The starting design was an antibody Fv modelled against the acid stress protein IbaG. Loops from both of its chains sat over a lysine-rich helix near the target's N terminus and the loop that follows it. All structures and binding outcomes here came from computation, and none was measured.

Target sequence: MKYKKIEKLLKINICLEQVFVSGENNHINIVVIGDVFIGMNQVKRQQLVYEPLMKYFSDETIHSINIEAYSLKEWKKNKLLK

Starting design: VH: EVQLLESGGGLVQPGGSLRLSCAASGFTVNDYWMGWVRQAPGKGLEWVSSIRPGVDVAYYADSVKGRFTISRDNSKNTLYLQMNSLRAEDTAVYYCAKMMPDGDNLAIDYWGQGTLVTVSS VL: DIQMTQSPSSLSASVGDRVTITCRASQYTDNPVNWYQQKPGKAPKLLIYSTDNLYSGVPSRFSGSGSGTDFTLTISSLQPEDFATYYCQQLDDLRFTFGQGTKVEIK

Folding the sequences together gives this model.
Amino acid sequence: MKYKKIEKLLKINICLEQVFVSGENNHINIVVIGDVFIGMNQVKRQQLVYEPLMKYFSDETIHSINIEAYSLKEWKKNKLLK
Amino acid sequence: EVQLLESGGGLVQPGGSLRLSCAASGFTVNDYWMGWVRQAPGKGLEWVSSIRPGVDVAYYADSVKGRFTISRDNSKNTLYLQMNSLRAEDTAVYYCAKMMPDGDNLAIDYWGQGTLVTVSS
Amino acid sequence: DIQMTQSPSSLSASVGDRVTITCRASQYTDNPVNWYQQKPGKAPKLLIYSTDNLYSGVPSRFSGSGSGTDFTLTISSLQPEDFATYYCQQLDDLRFTFGQGTKVEIK
């Protein structure tokens, strides 16, 4: 439920091509892919993804959110190296 | 002021094609979720298609998937619906829709006046 | 896929009546519901978004409530301009589903 809700929230509020949400217990992993991130450093990317979560998603049981944000070109390169 | 002006409806034979246009003013089409909703004569509302802001990712009702294509032309601030392989059950008024996000929800905050598509032999 | 069933399909009411329209989702979801008004020959208009938020310019006699599978639109004191067809709508998995509509007619 919470992972599907986070995925929906991010898809609605950020210009993303793909969103993957996973995790265990109170630790959430988010991978987002979108050319909106081109020209953004990692701090800016984190802030962009965190903003709708902080504004619209409230779950006091979540202790950590890990965010990986890629452009489309970065994502294709990442998949080839792994 | 937000305005949506649909055009391109008309009478077409089964198997034919039409392209609907929605000229938008008062906002930038590429900044919002946009879509099409249809209404057969005397019937309720049926969602047809939506397109994401800023990216070329679209969604379709099962009844139109593979036959209809939603797109936009940002230079003209216009939304399109290409309708191929038309069937009698596609007969409806087609409304252009601008969507308003609210957290994990989308609502249609502006509707065009609609354009009539009639598919008849 | 989610289906939305409105009840009643139609009703007759007098000016000043309290009107309640219900909308039931076929499956439990954590999704909110939007409500629209449509008058004959006109495009729909948004009334309530995300279950209980009044859209800008909509009179305060309209209200929404609900959760889970059951949602309600209420008109506290029906006015002559409220005779229309009302639709609920839910967004699930980025697909829009409308109820079949409830026609509110003059008694």

Numbering is sequential along each chain, and residues given without a chain name belong to the target. Heavy-chain Trp33 and Leu106 and light-chain Leu94 gathered around Ile12. Heavy-chain Asp104 and light-chain Asp30 formed salt bridges with Lys5, while light-chain Asn31 and the backbone of light-chain Leu91 hydrogen-bonded to Lys8. Each variant was built from, and compared with, the parent sequence, meaning the best design up to that point.

Heavy-chain Asn105Tyr replaced a CDR-H3 residue that only grazed Ile12. Predicted affinity was essentially unchanged, and the mutation was not kept. The tyrosine also just skimmed Ile12, suggesting that its ring found little to rest on, although the backbone of light-chain Thr29 gained a hydrogen bond to Lys8.

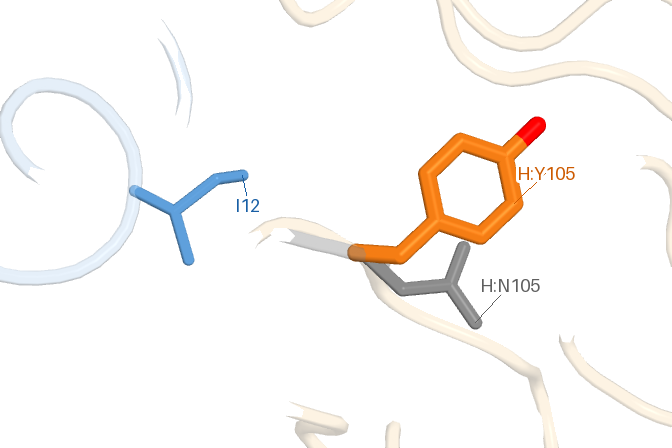
Heavy-chain Asn105Tyr beside target Ile12, with the old side chain gray, the new one orange and the target blue. Throughout, dashed lines are the polar contacts of just the one model drawn; the description keeps to bonds found in a majority of the models.

Light-chain Thr29Trp changed a CDR-L1 residue with no stable target contact. This variant ranked better and became the parent sequence. The tryptophan lay against Lys4, Lys5 and Lys8, and light-chain Asp93 gained a salt bridge to Lys11. Lysine carries its charge on a long hydrocarbon stem, and these stems probably offered the broad ring a good surface.

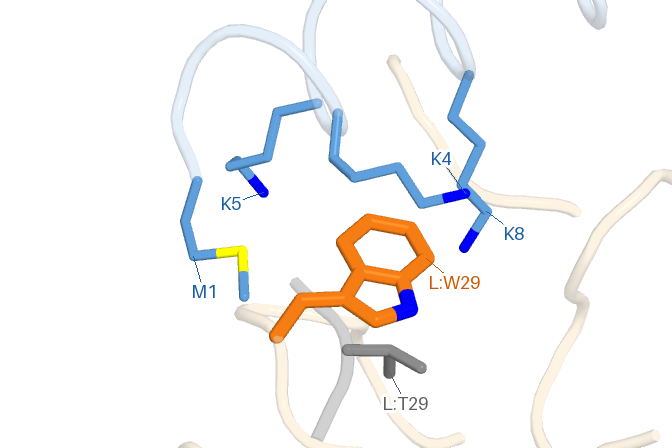
Light-chain Thr29Trp with target Met1, Lys4, Lys5 and Lys8, the old binder overlaid on the new pose.

Light-chain Pro32Gly removed a CDR-L1 proline that lightly touched Lys5 and Lys8. Predicted affinity decreased, so the proline stayed. Glycine made no lasting contact, heavy-chain backbone hydrogen bonds to Lys8 and Asn13 disappeared, and light-chain Trp29 left Lys4. Glycine's flexibility may have unsettled the loop and its neighbours.

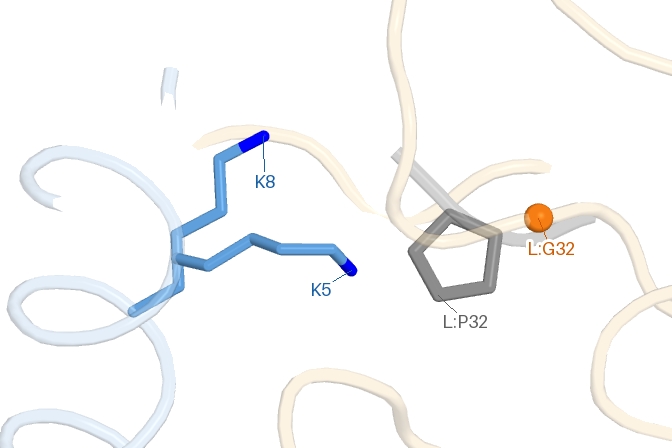
Light-chain Pro32Gly near target Lys5 and Lys8.

Heavy-chain Ala58Gly and Asp104Pro came together. The CDR-H2 alanine had no regular contact, whereas the CDR-H3 aspartate paired with Lys5 and touched Lys8 and Leu9. The variant was predicted to bind better, and both mutations were carried forward. Proline gave up the salt bridge but nestled against Lys5, Lys8, Leu9 and Tyr56, keeping a backbone hydrogen bond to Lys8. Heavy-chain Arg52 also gained a bond to the Ile12 backbone. A compact nonpolar ring plausibly suited this patch, though the glycine may have helped without touching the target.

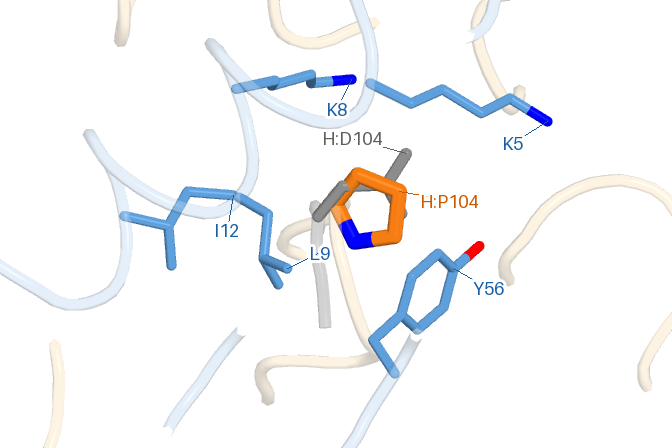
Heavy-chain Asp104Pro among target Lys5, Lys8, Leu9, Ile12 and Tyr56.

Light-chain Asn31Ser shortened a CDR-L1 side chain that hydrogen-bonded to Lys8. It ranked far worse and was dropped. Serine still made that bond, but heavy-chain Pro104 lost its packing with Lys5 and Leu9 and its backbone bond to Lys8. The shorter reach may have shifted how the helix sat against CDR-H3.

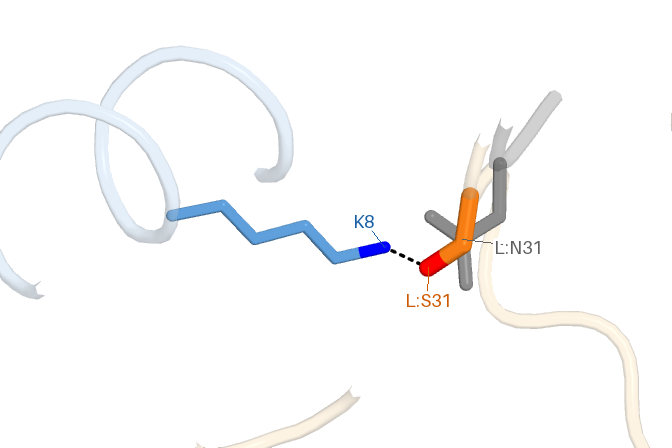
Light-chain Asn31Ser beside target Lys8.

Heavy-chain Tyr59Phe, Gly103Pro, Pro104Glu and Leu106Trp were combined next. The tyrosine had brushed Cys15, and the glycine Leu9, Ile12 and Tyr56. The proline had covered the patch around Leu9, and the leucine had rested on Ile12. Predicted affinity fell sharply, and the parent sequence stood. No reliable pose emerged, so contacts could not show which mutation was responsible.

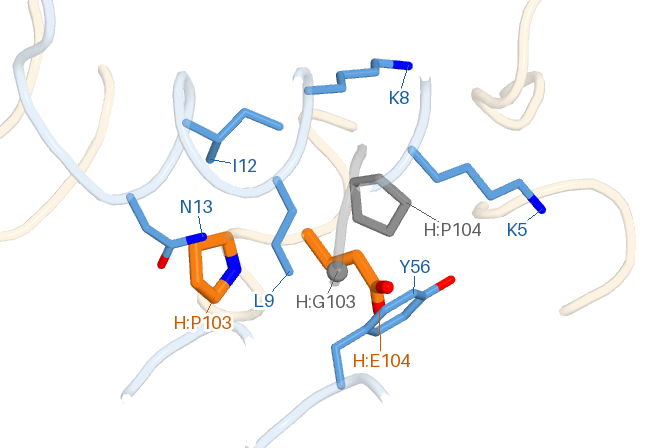
Heavy-chain Pro104Glu and Gly103Pro overlaid on the earlier pose, near target Lys5, Lys8, Leu9, Ile12, Asn13 and Tyr56.

Light-chain Asp93Tyr exchanged the CDR-L3 salt-bridge partner of Lys11 for an aromatic residue. The variant was predicted to bind much worse and was discarded. Its placement on the target was uncertain, but the lost charge pair and the added bulk were both plausible causes.

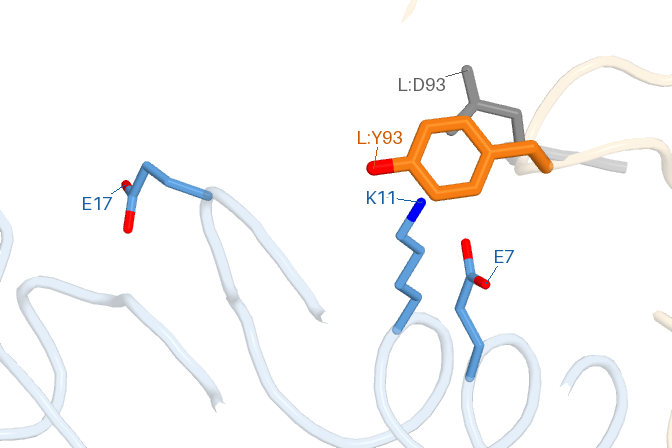
Light-chain Asp93Tyr overlaid on the earlier pose, with target Glu7, Lys11 and Glu17.

Another variant joined heavy-chain Arg52Ala and Asn105Asp to light-chain Pro32Gln and Leu94Trp. The CDR-H2 arginine had hydrogen-bonded to the backbones of Lys11, Ile12 and Ile14, and the leucine had lain against Lys11 and Ile12. The other two made only glancing contacts. The combination ranked far worse and was set aside, with no dependable pose. Alanine cannot supply arginine's hydrogen bonds, which may have mattered, but that change was never tested alone.

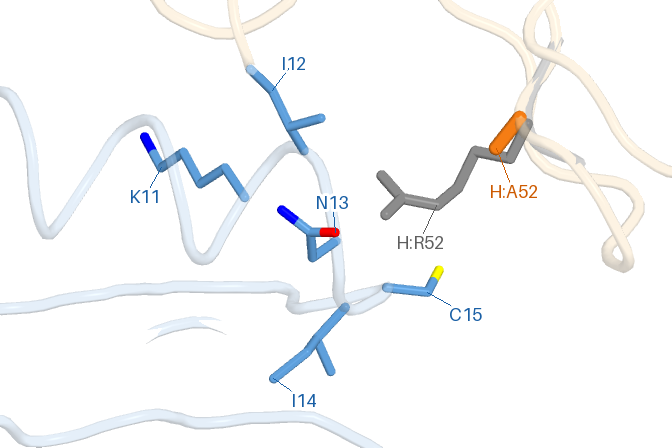
Heavy-chain Arg52Ala overlaid on the earlier pose, alongside target Lys11 through Cys15.

Heavy-chain Gly58Ala and Pro104Asp and light-chain Trp29Thr restored starting residues, accompanied by heavy-chain Met100Leu. Only the proline, around Leu9, and the tryptophan, on Lys4 and Lys8, had made steady contacts. A large decrease in predicted affinity followed, and nothing was kept. The aspartate regained its Lys5 salt bridge but did not pack against Leu9 or Tyr56, and CDR-L3 lost contacts with Lys8 and Lys11. This was consistent with undoing the earlier gains in packing.

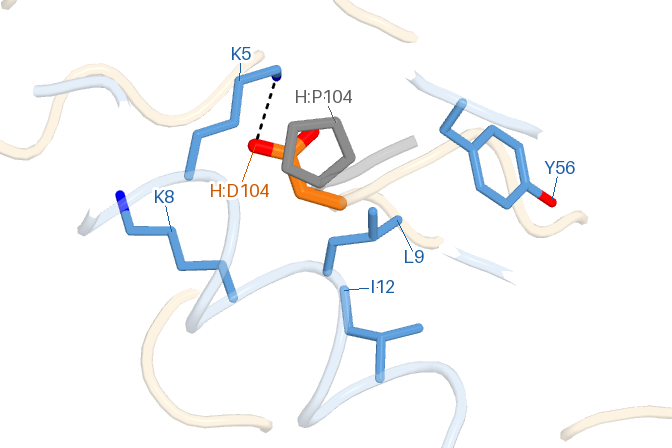
Heavy-chain Pro104Asp with target Lys5, Lys8, Leu9, Ile12 and Tyr56.

Heavy-chain Tyr59Leu and light-chain Pro32Trp altered residues that just reached Cys15 and Lys8, respectively. The pair ranked much worse and was not retained. The tryptophan pressed against Lys5 and Lys8, but the heavy chain lost contacts with Lys5, Ile12 and Cys15. The large ring may have made room for itself at the heavy chain's expense, though the leucine could also have contributed.

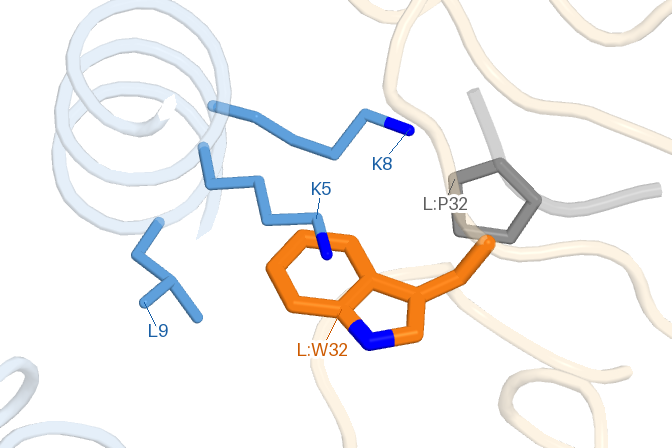
Light-chain Pro32Trp near target Lys5, Lys8 and Leu9.

Heavy-chain Leu106Trp was then tried alone, enlarging a CDR-H3 side chain that rested on Ile12. Predicted affinity decreased steeply, and leucine stayed. The variant had no convincing pose, possibly because the crowded space around Ile12 could not take a tryptophan.

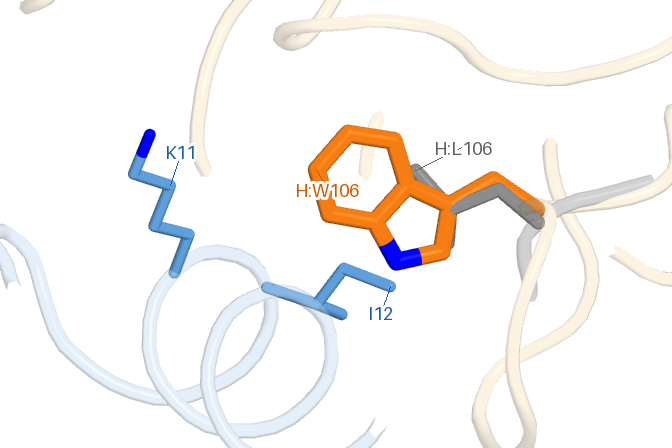
Heavy-chain Leu106Trp overlaid on the earlier pose, beside target Lys11 and Ile12.

Heavy-chain Val57Thr and Pro104Tyr replaced a CDR-H2 valine touching Cys15 and the proline on the Leu9 patch. This variant was predicted to bind far worse and was dropped. Tyrosine reached Lys5, Leu9 and Tyr56 but not Lys8, and threonine left Cys15. Heavy-chain Arg52 traded bonds to the Ile12 and Ile14 backbones for one to Leu16, suggesting that either or both mutations had displaced CDR-H2 along the target loop.

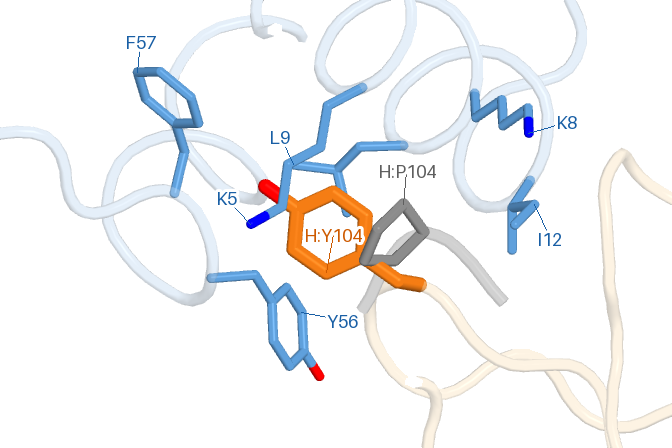
Heavy-chain Pro104Tyr among target Lys5, Lys8, Leu9, Ile12, Tyr56 and Phe57.

Heavy-chain Met99Leu and Pro101Val were made with light-chain Pro32Asp and Leu91Met. Neither heavy-chain residue had held a steady contact. The light-chain proline had grazed Lys8, and the leucine had touched Lys8 and Ile12. Predicted affinity increased, and all four mutations entered the parent sequence. The valine joined the cluster around Ile12, the methionine retained Ile12 and the backbone bond to Lys8, and the new aspartate only brushed Lys5. Light-chain Asp92 gained a salt bridge to Lys4, although Lys8 lost its bond to heavy-chain Pro104 and its packing with light-chain Trp29. Fuller burial of Ile12 and the added charge pair may explain the gain, but no single mutation could be credited.

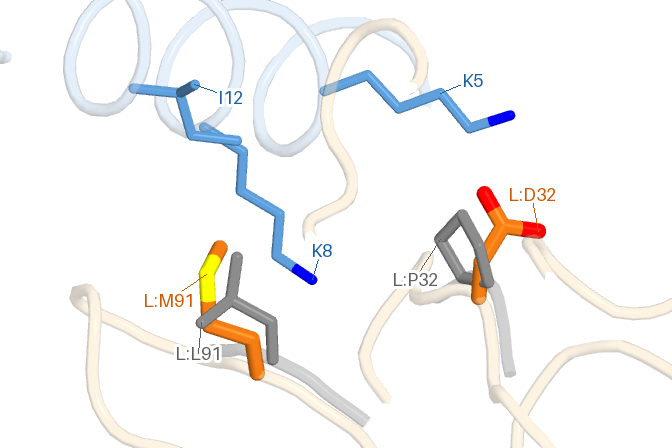
Light-chain Leu91Met and Pro32Asp with target Lys5, Lys8 and Ile12.

Heavy-chain Gly54Lys and Asp56Thr changed two CDR-H2 residues that made no consistent contact. The ranking was about the same, and neither was adopted. Both new side chains stayed clear of the target, which probably explains the indifference to their charge. Light-chain Asp30 lost its contact with Met1 at no evident cost.

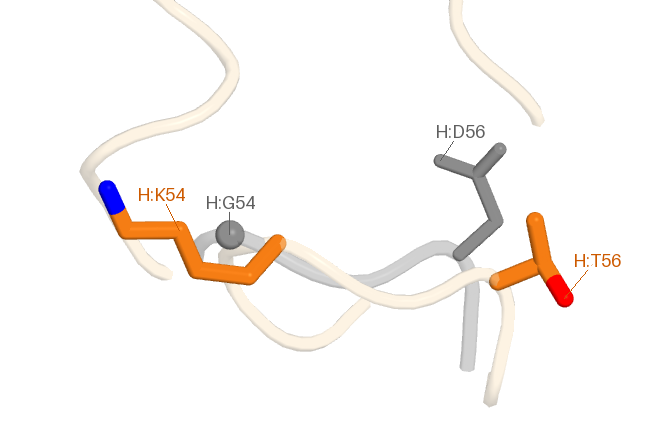
Heavy-chain Gly54Lys and Asp56Thr, with no target residue close enough to draw.

Heavy-chain Asp56Thr and Pro104Asp were combined with light-chain Trp29Asn and Met91Asp. The first position had been free of contacts, while the proline had covered the Leu9 patch, the tryptophan Lys4 and the methionine Ile12. The variant ranked far worse and was rejected. The new aspartates formed salt bridges with Lys5 and Lys8, but the mutated positions no longer packed against Tyr56, Lys4 or Ile12, and the Lys4 salt bridge broke. Charge pairing apparently could not make up for those losses.

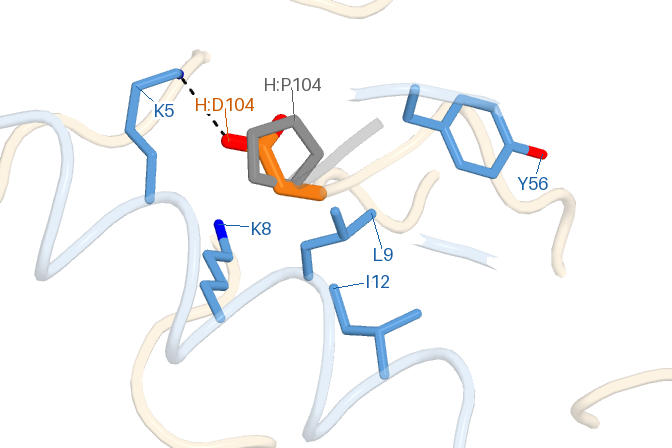
Heavy-chain Pro104Asp beside target Lys5, Lys8, Leu9, Ile12 and Tyr56.

The best design overall was: VH: EVQLLESGGGLVQPGGSLRLSCAASGFTVNDYWMGWVRQAPGKGLEWVSSIRPGVDVGYYADSVKGRFTISRDNSKNTLYLQMNSLRAEDTAVYYCAKLMVDGPNLAIDYWGQGTLVTVSS VL: DIQMTQSPSSLSASVGDRVTITCRASQYWDNDVNWYQQKPGKAPKLLIYSTDNLYSGVPSRFSGSGSGTDFTLTISSLQPEDFATYYCQQMDDLRFTFGQGTKVEIK

It carried heavy-chain Ala58Gly, Met99Leu, Pro101Val and Asp104Pro, with light-chain Thr29Trp, Pro32Asp and Leu91Met. It ranked far better than the start, and its interface was predicted with moderate confidence.

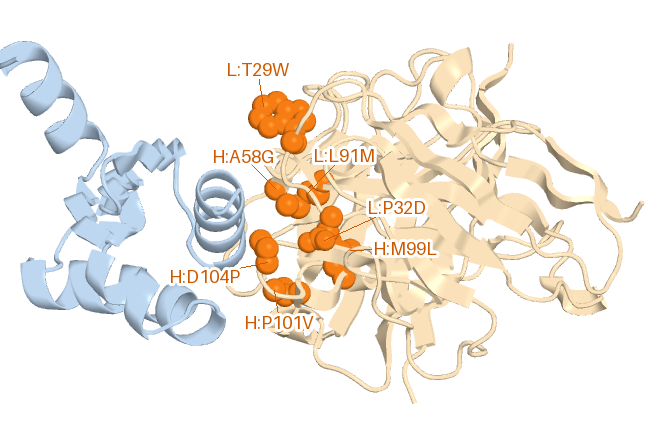
The final complex, with the target pale blue, the binder pale orange and side chains that differ from the start as orange spheres.

The predictions favored surrounding Ile12 with nonpolar side chains: heavy-chain Trp33, Val101 and Leu106, and light-chain Met91 and Leu94. They also favored designs with a compact proline at heavy-chain 104, against Leu9 and Tyr56, and a broad aromatic ring at light-chain 29, beside Lys4. Polar contacts completed the preferred interface, with light-chain Asp92 and Asp93 pairing with Lys4 and Lys11, light-chain Asn31 reaching Lys8, and heavy-chain Arg52 holding the target backbone at the end of the helix. They disfavored tryptophan at heavy-chain 106 and, in the light chain, serine at 31, glycine at 32 and tyrosine at 93. Despite the target's many lysines, variants that traded nonpolar packing for salt bridges were predicted to bind much worse.